# Fitting an antibody to an acidic surface of a bacterial imine deaminase

A surface rich in aspartate and glutamate is comfortable in water. A binder that covers it must replace that water with suitable charges and hydrogen bonds, while making use of the nonpolar patches in between. This is the problem posed by a site of loops and helices on a bacterial reactive intermediate/imine deaminase.

Target sequence: MSKLPKPIGPYSVFREAGDLVFVSGQIPIDIETGDIVSDTIEGQAKQVMENIKLILDEVGVDFNAIVKTTCFLQDLEHFNTFNDIYGSYFTDKTPARSAFQVAKLPKGALLEVEFIIHK

Starting antibody Fv: VH: EVQLVQSGAEVKKPGSSVKVSCKASGGNFRRLLISWVRQAPGQGLEWMGGIYPKFDITNYAQKFQGRVTITADESTSTAYMELSSLRSEDTAVYYCARLIGISGKGGYWGQGTLVTVSS VL: NFMLTQPHSVSESPGKTVTISCTRSSGDISYNFVQWYQQRPGSAPTTVIYESSKRPSGVPDRFSGSIDSSSNSASLTISGLKTEDEADYYCQSYDSKSSHRIFGGGTKLTVL

Modelled complex:
């Protein structure tokens, strides 16, 4: 867990239930500073996907093991830019997905992504 | 704590370019979101753009798109702002700053660089 | 981009309380944090409020920031006004559609 983004509240980074792993929403925090990176959806989406990669490495799987994502965006005007970056991390099948606009995210983030892994 | 030290005042002719430097110390330069803000004499603060060095992602205000280039050199921990096709109305003090308010550390401002554009 | 509108100037006597408004032209002001900067003549700005209502270390608690959703505005309130508070004050927020940092026009505070 030492290389994972630390929780900012009373929750687990992930919980296992049989072959499924339920992972808390990831925001674009730099793990060394704890601060939100970049002013742009491009920079923040890259950081979120990198934070997801750290969790996948800890679980011992790759992006192909993700079966569901839920994507919270502060502004859907950025959806296409988000999609391009998000999609670049999947090499085979993409997960089932929900995506929608929200009023506000923790620390003023532009996006948050939660996901479910099937080992 | 982060400190930002800028290059000295410059006098430029219309039509030329200026490149202002901003050297950061006391932090991890790759992870600093560095913004550029200018202030014409007797006027307010105007955001020009910024850079997140880790991803080499720049962001420019629409007004300056095509005339401003912001870069970062990790080996010297220095950001640069270059403004081309200078006009007399580009006479201003140019600041580099960390404007992210999320962590409370976004109040680090350079001392400012006066650029005077005159024939 | 949205605009942030501030009064051009305000004045008040030492010991009194002043409030500087910052009104957002479109979209909900509560969706993005508002910062406040103080700039004394000849000096670089310094942060007095971040994340809409928080103070950096070293800023006196007589400085406070707030959000009023009904007027779509932020406010900087300075109580116990001192002559050293005489400065220009700028609000600043983020336009998530354009990814731009937006400054208000600034307010000159005169302490009489």
């Amino acid at each position: 867990m030492s290389k994972l983004p630390k929780p900012i509240g009373p929750y687990s980074v992930f919980r296992e239930a049989g072959d499924l792993v339920f992972v808390s929403g990831q925001i674009p925090i730099d793990i060394e500073t704890g601060d939100i990176v970049s002013d742009t959806i491009e920079g923040q989406a890259k950081q979120v996907m990198e934070n997801i990669k750290l969790i996948l490495d800890e679980v011992g799987v790759d992006f192909n093991a993700i079966v569901k994502t839920t994507c919270f965006l502060q502004d859907l005007e950025h959806f296409n830019t988000f999609n391009d970056i998000y999609g670049s991390y999947f090499t085979d099948k993409t997960p089932a997905r929900s995506a929608f606009q929200v009023a506000k995210l923790p620390k003023g983030a532009l996006l948050e992504v939660e996901f479910i892994i099937h080992k | 704590e982060v400190q930002l030290v800028q290059s000295g005042a410059e006098v430029k002719k219309p039509g030329s370019s200026v490149k202002v430097s901003c050297k950061a110390s006391g932090g991890n330069f790759r992870r600093l979101l560095i913004s550029w803000v200018r202030q014409a004499p007797g006027q307010g603060l105007e955001w020009m753009g910024g850079i997140y060095p880790k991803f080499d992602i720049t962001n420019y205000a629409q007004k300056f798109q095509g005339r401003v280039t912001i870069t970062a050199d990790e080996s010297t921990s220095t950001a640069y702002m270059e403004l081309s096709s200078l006009r007399s109305e580009d006479t201003a003090v140019y600041y580099c700053a960390r404007l992210i308010g999320i962590s409370g550390k976004g109040g680090y401002w350079g001392q400012g660089t006066l650029v005077t554009v005159s024939s | 981009n949205f605009m942030l509108t501030q009064p051009h100037s305000v004045s008040e006597s030492p010991g009194k309380t002043v409030t500087i408004s910052c009104t957002r032209s479109s979209g909900d002001i509560s969706y993005n944090f508002v910062q406040w900067y103080q700039q004394r003549p000849g000096s670089a700005p310094t942060t007095v409020i971040y994340e809409s209502s928080k103070r950096p270390s070293g800023v006196p608690d007589r400085f406070s920031g707030s959000i009023d959703s009904s007027s779509n505005s932020a406010s900087l309130t300075i109580s116990g006004l001192k002559t050293e508070d005489e400065a220009d004050y700028y609000c600043q927020s983020y336009d998530s559609k354009s990814s731009h940092r937006i400054f208000g026009g600034g307010t000159k505070l005169t302490v009489l």

All structures here are computed, and each effect reflects how a predictive model rates the interface, with nothing measured experimentally. Each variant is built on the running best and compared with it. Antibody residues are labelled VH or VL and numbered sequentially along each chain.

## VH Y52P

This substitution in CDR-H2 is predicted to diminish binding sharply. The tyrosine lies against target loop residues V37 and S38, whereas the proline variant cannot be placed reliably on the target. Proline removes the broad aromatic surface and restricts the backbone, and either change could be responsible.

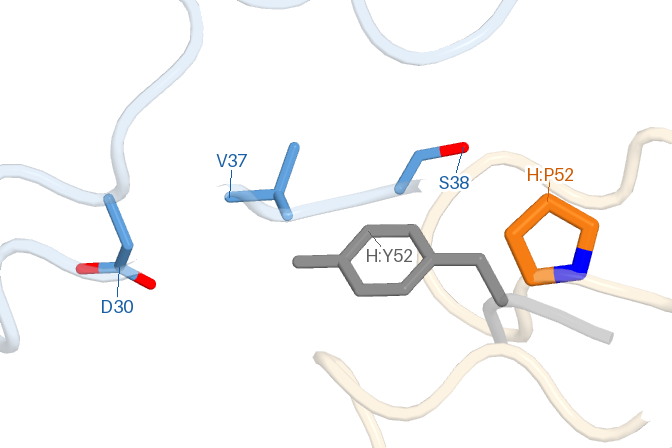
VH Y52P is shown with the old side chain in gray, the new one in orange and target D30, V37 and S38 in blue. Each close-up shows one of several predicted models, with close polar atoms joined by dashes; the description keeps to bonds found in a majority of the models.

## VH L33H

Histidine at this CDR-H1 position is also predicted to diminish binding greatly. The leucine rests against target S38 and D39, and its replacement leaves the complex uncertain. Although histidine might seem a reasonable neighbour for polar residues, its flat ring may fit poorly into space suited to a branched hydrocarbon.

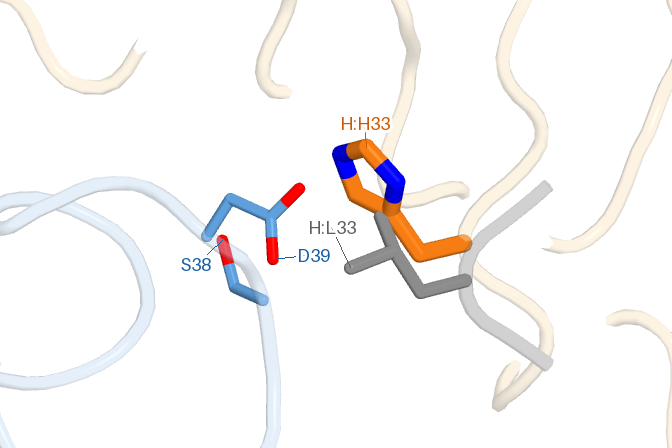
VH L33H is shown beside target S38 and D39.

## VH K54Y

Predicted binding diminishes steeply when this CDR-H2 lysine becomes tyrosine. The lysine hydrogen bonds to Q47 on a target helix, and no dependable arrangement emerges for the variant. Tyrosine can also donate a hydrogen bond, but its rigid ring probably cannot deliver the donor where a flexible lysine does.

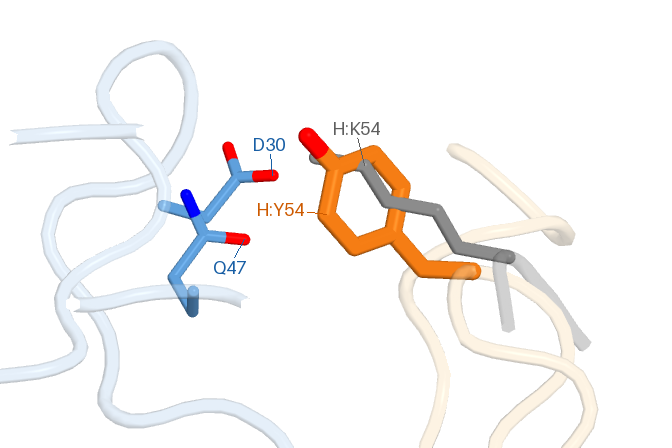
VH K54Y is laid onto the earlier design's pose, near target D30 and Q47.

## VH Y52Q

Glutamine in place of VH Y52 is predicted to diminish binding severely. Where tyrosine meets target V37 and S38, the variant offers no trustworthy contacts to inspect. Glutamine lacks proline's backbone restrictions, so the two results together suggest that the missing aromatic side chain matters.

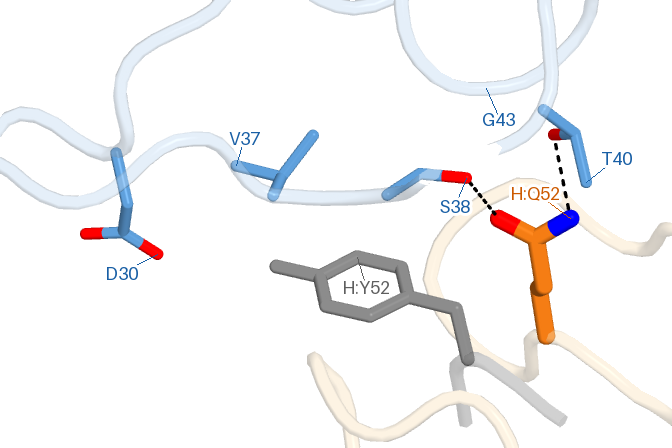
VH Y52Q appears with target D30, V37, S38, T40 and G43.

## VH I57Y

Enlarging this CDR-H2 residue to tyrosine is predicted to diminish binding by a wide margin. Isoleucine sits against target T40 and E42, where a loop enters a helix. The variant's placement is unresolved, plausibly because the long ring needs more room than this junction allows.

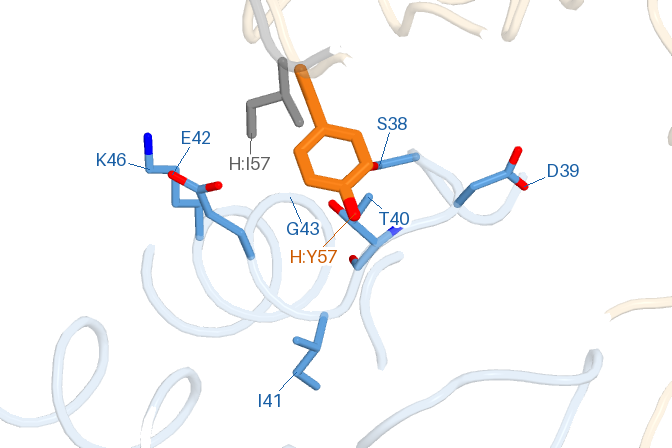
VH I57Y is overlaid on the earlier design's pose, with target residues including T40, E42 and K46.

## VH S103K

Lysine at this CDR-H3 position is predicted to diminish binding strongly. The serine hydrogen bonds to target D35, and the lysine variant yields no reliable complex. A positive charge near aspartate sounds attractive, but a long side chain may overshoot a partner that a short hydroxyl already reaches. The starting design remains the running best.

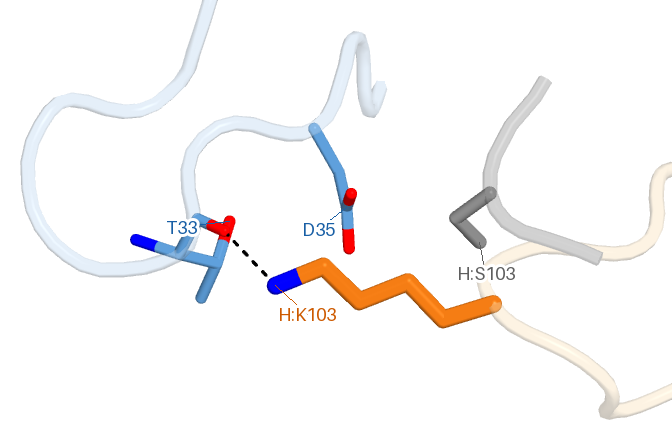
VH S103K is shown near target T33 and D35.

## VL S99T

This CDR-L3 substitution is predicted to boost binding, and the variant becomes the running best. Serine only grazes target D39, T40 and H78, and threonine is similarly peripheral to D39, H78 and L110.

Elsewhere, VH I57 gains contact with target K46 and VL S96 with target Q74, while VL Y31 loses its backbone hydrogen bond to Q74. The threonine's own contacts do not explain the gain. Its branched side chain may adjust the loop and, with it, the seating of the Fv.

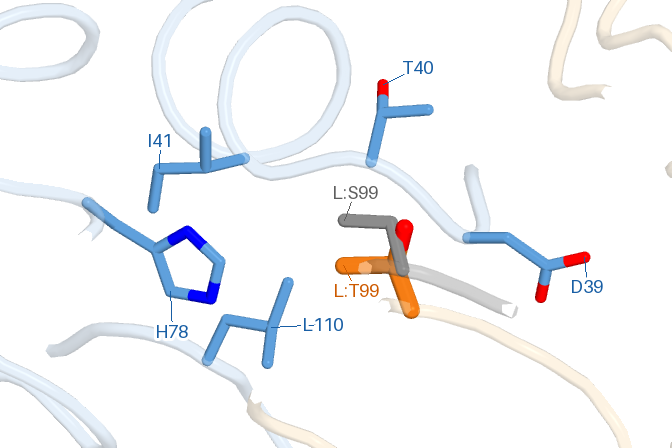
VL S99T appears with target D39, T40, I41, H78 and L110.

## VH R31Y

With VL S99T carried forward, this CDR-H1 substitution is predicted to diminish binding sharply. The arginine lies against target D30 and E32 and forms salt bridges with both. Tyrosine gives no credible bound arrangement, probably because a neutral ring cannot compensate these neighbouring carboxylates.

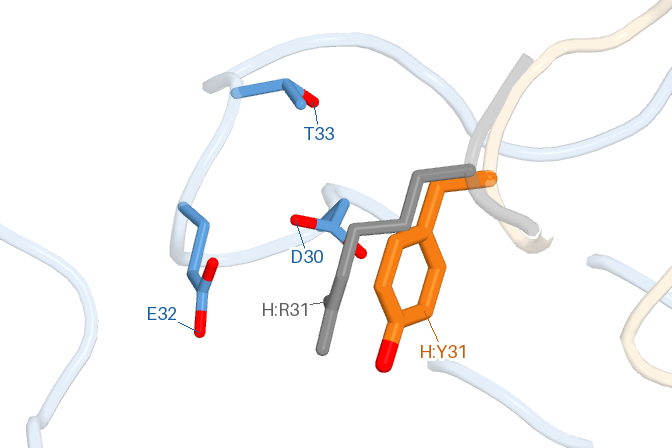
VH R31Y is laid onto the earlier design's pose, beside target D30, E32 and T33.

## VL K97Y

Predicted binding is essentially unchanged by tyrosine at this CDR-L3 position, so the running best keeps lysine. The lysine contacts target D75 and E77, forming a salt bridge with E77. Tyrosine touches the same residues without the charge pairing. The bridge may be worth little if it is exposed to water, or contact from the ring may make up for its loss.

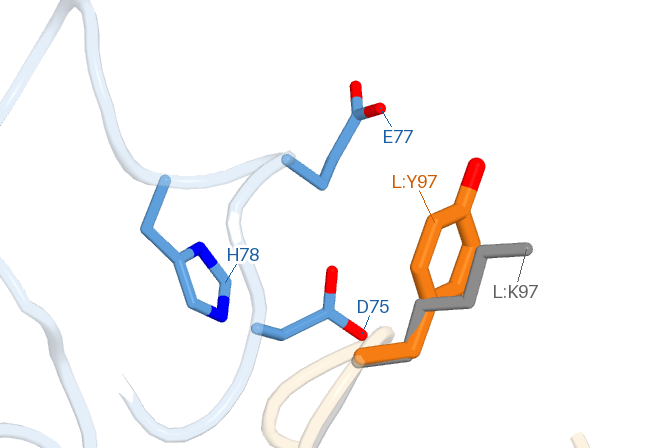
VL K97Y is shown with target D75, E77 and H78.

## VH N59Y

Replacing this CDR-H2 asparagine with tyrosine is predicted to diminish binding greatly. Asparagine fits against target D39 and T40 in the running best, while the variant's position is uncertain. A bulky ring may keep the antibody from approaching this loop closely.

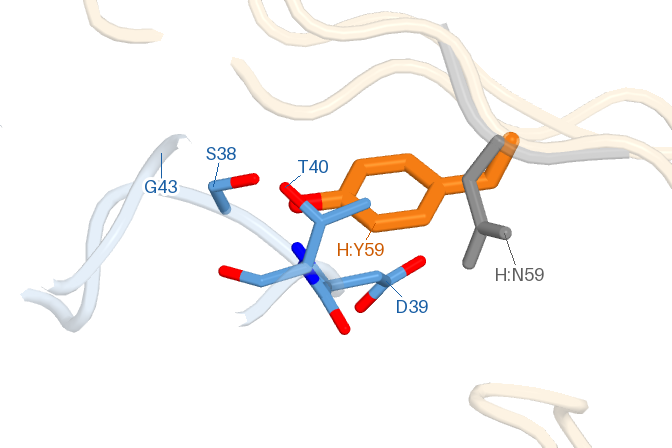
VH N59Y is overlaid on the earlier design's pose, near target S38, D39, T40 and G43.

## VH F55L

Leucine at this CDR-H2 position is predicted to diminish binding. Phenylalanine spans G43, K46 and Q47 on the target helix, but leucine reaches only G43, and the hydrogen bond from VH K54 to Q47 disappears too. Glycine leaves an open patch on a helix, which a flat ring can cover while touching the flanking side chains. Leucine seems to supply the hydrophobicity without the reach.

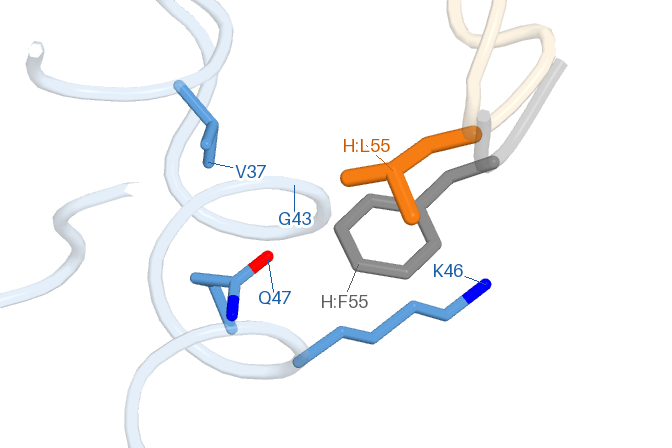
VH F55L appears beside target V37, G43, K46 and Q47.

## VH I57L

Exchanging this isoleucine for its isomer leaves predicted binding about the same, and the substitution is not kept. Isoleucine touches target T40, E42 and K46, whereas leucine retains only E42. A moderately sized aliphatic side chain therefore appears to matter more here than the exact set of contacts.

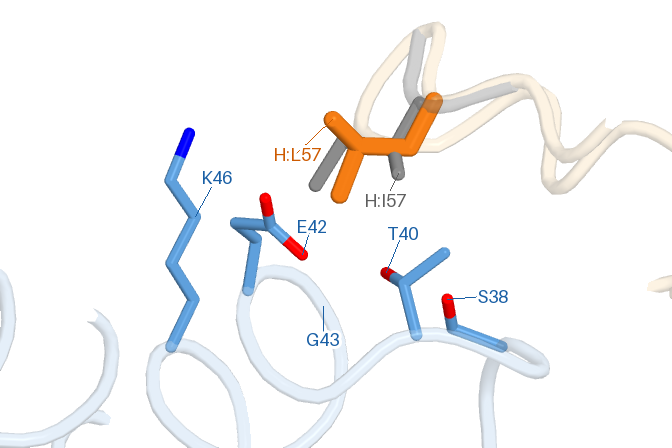
VH I57L is shown with target S38, T40, E42, G43 and K46.

## VH F55N

Asparagine in place of VH F55 is predicted to diminish binding severely. The ring that covers target G43, K46 and Q47 is gone, and the complex is no longer well defined. The order of phenylalanine, then leucine, then asparagine suggests that this helix face favors a broad nonpolar partner.

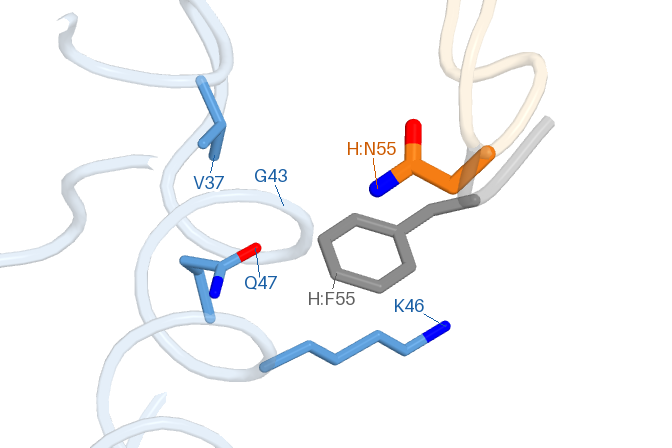
VH F55N is shown near target V37, G43, K46 and Q47.

## VH I57Y on the VL S99T background

In this background, VH I57Y is again predicted to diminish binding steeply. The isoleucine now contacts target K46 as well as T40 and E42, and the tyrosine variant still cannot be positioned with certainty. Given that leucine is tolerated, excess bulk or an unsuitable shape is the likely cause.

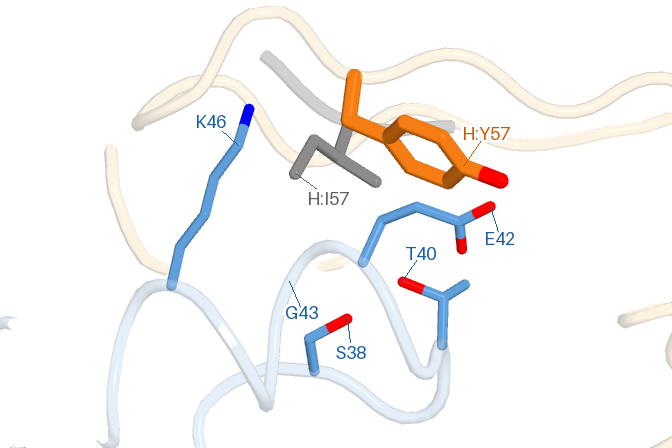
VH I57Y appears with target S38, T40, E42, G43 and K46.

## VH N59M

Predicted binding diminishes greatly with methionine at VH position 59. Asparagine adjoins target D39 and T40, but no dependable contacts can be assigned to its replacement. Since a flexible chain fares poorly just as the rigid tyrosine does, this position probably needs a short, polar side chain.

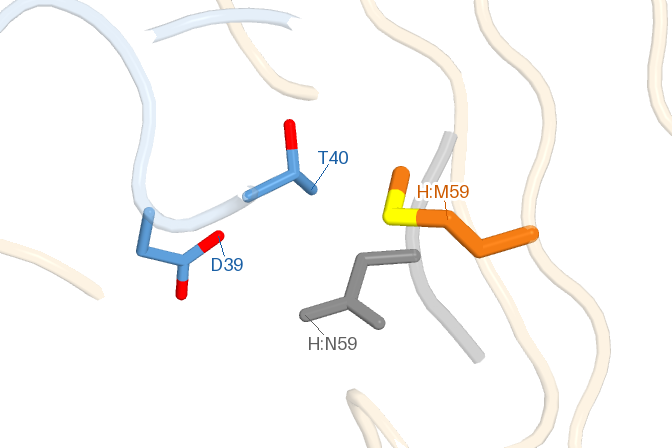
VH N59M is shown beside target D39 and T40.

## VL Y94H

Histidine at this CDR-L3 position is predicted to boost binding, and it joins VL S99T in the running best. Like tyrosine, it hydrogen bonds to the backbone of target D39 and lies against D39 and L110. The new contact is elsewhere, between VL T99 and target T40. The smaller ring may let the loop settle closer while preserving the hydrogen bond.

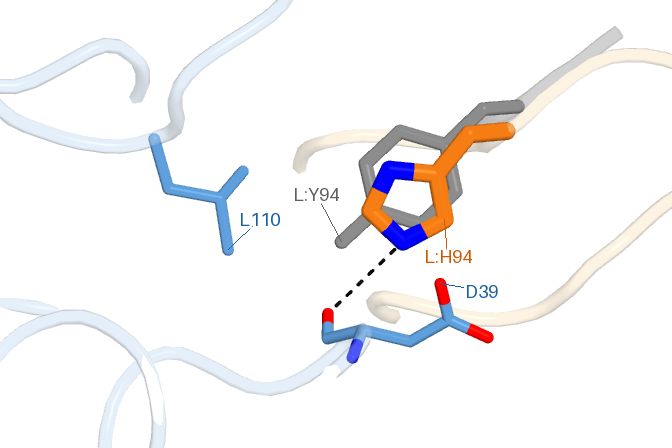
VL Y94H appears with target D39 and L110.

## VL Y31V

This CDR-L1 substitution is predicted to boost binding and is carried forward. Tyrosine touches target A103, whereas valine meets target Q74. VL K97 gains a backbone hydrogen bond to target H78, but VL S30 loses one to target K104, and VL E51 comes near the like-charged target D35. These mixed changes offer no single explanation, although a compact side chain may allow VL to sit more favorably overall.

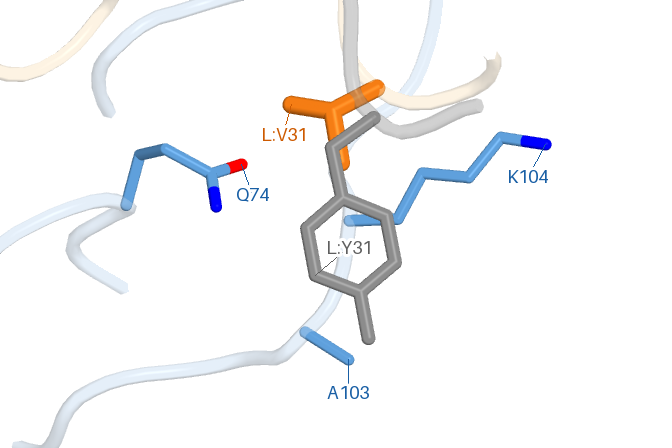
VL Y31V is shown near target Q74, A103 and K104.

## VL Y31V + Y94H + S99T

The overall best design combines these three VL substitutions. Together they are predicted to boost binding greatly over the start, and the interface is modelled with confidence.

Final sequence: VH: EVQLVQSGAEVKKPGSSVKVSCKASGGNFRRLLISWVRQAPGQGLEWMGGIYPKFDITNYAQKFQGRVTITADESTSTAYMELSSLRSEDTAVYYCARLIGISGKGGYWGQGTLVTVSS VL: NFMLTQPHSVSESPGKTVTISCTRSSGDISVNFVQWYQQRPGSAPTTVIYESSKRPSGVPDRFSGSIDSSSNSASLTISGLKTEDEADYYCQSHDSKSTHRIFGGGTKLTVL

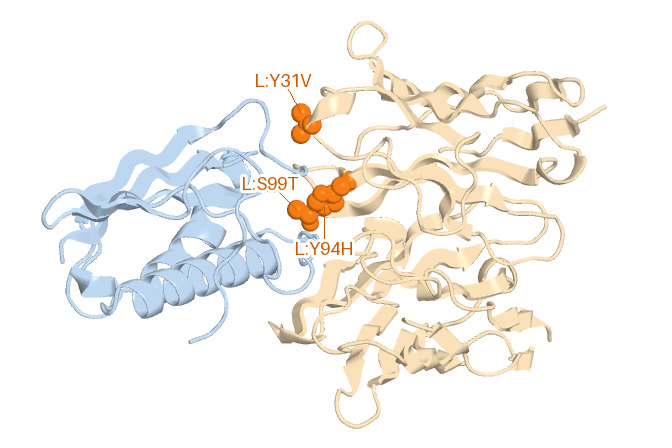
The whole final complex is shown with the target in pale blue, the binder in pale orange and the side chains of VL Y31V + Y94H + S99T as orange spheres.

## What this target wants from a binder

On the VH side, the predictions favor a positive charge at VH R31 facing target D30 and E32, and a flexible hydrogen bond donor at VH K54 for target Q47. Aromatic rings suit VH Y52, against target V37 and S38, and VH F55, across the helix around target G43. Medium aliphatic side chains suit VH L33 and VH I57, with leucine an acceptable alternative at the latter, while the short, polar VH N59 suits target T40.

On the VL side, they favor compact residues: valine at position 31 beside target Q74, histidine at 94 bonding to the target D39 backbone, and threonine at 99 beside target T40. VL R101 pairs with target D39 and VL F33 meets target K107, though neither is tested by substitution. VL position 97 accepts lysine or tyrosine, so its salt bridge appears dispensable.

The predictions argue against removing the VH rings or the charges at VH R31 and K54, placing histidine at VH L33 or tyrosine at VH I57, and enlarging VH N59. They also disfavor lysine at VH S103, a reminder that even on an acidic surface, an added positive charge is only likely to help where its side chain fits.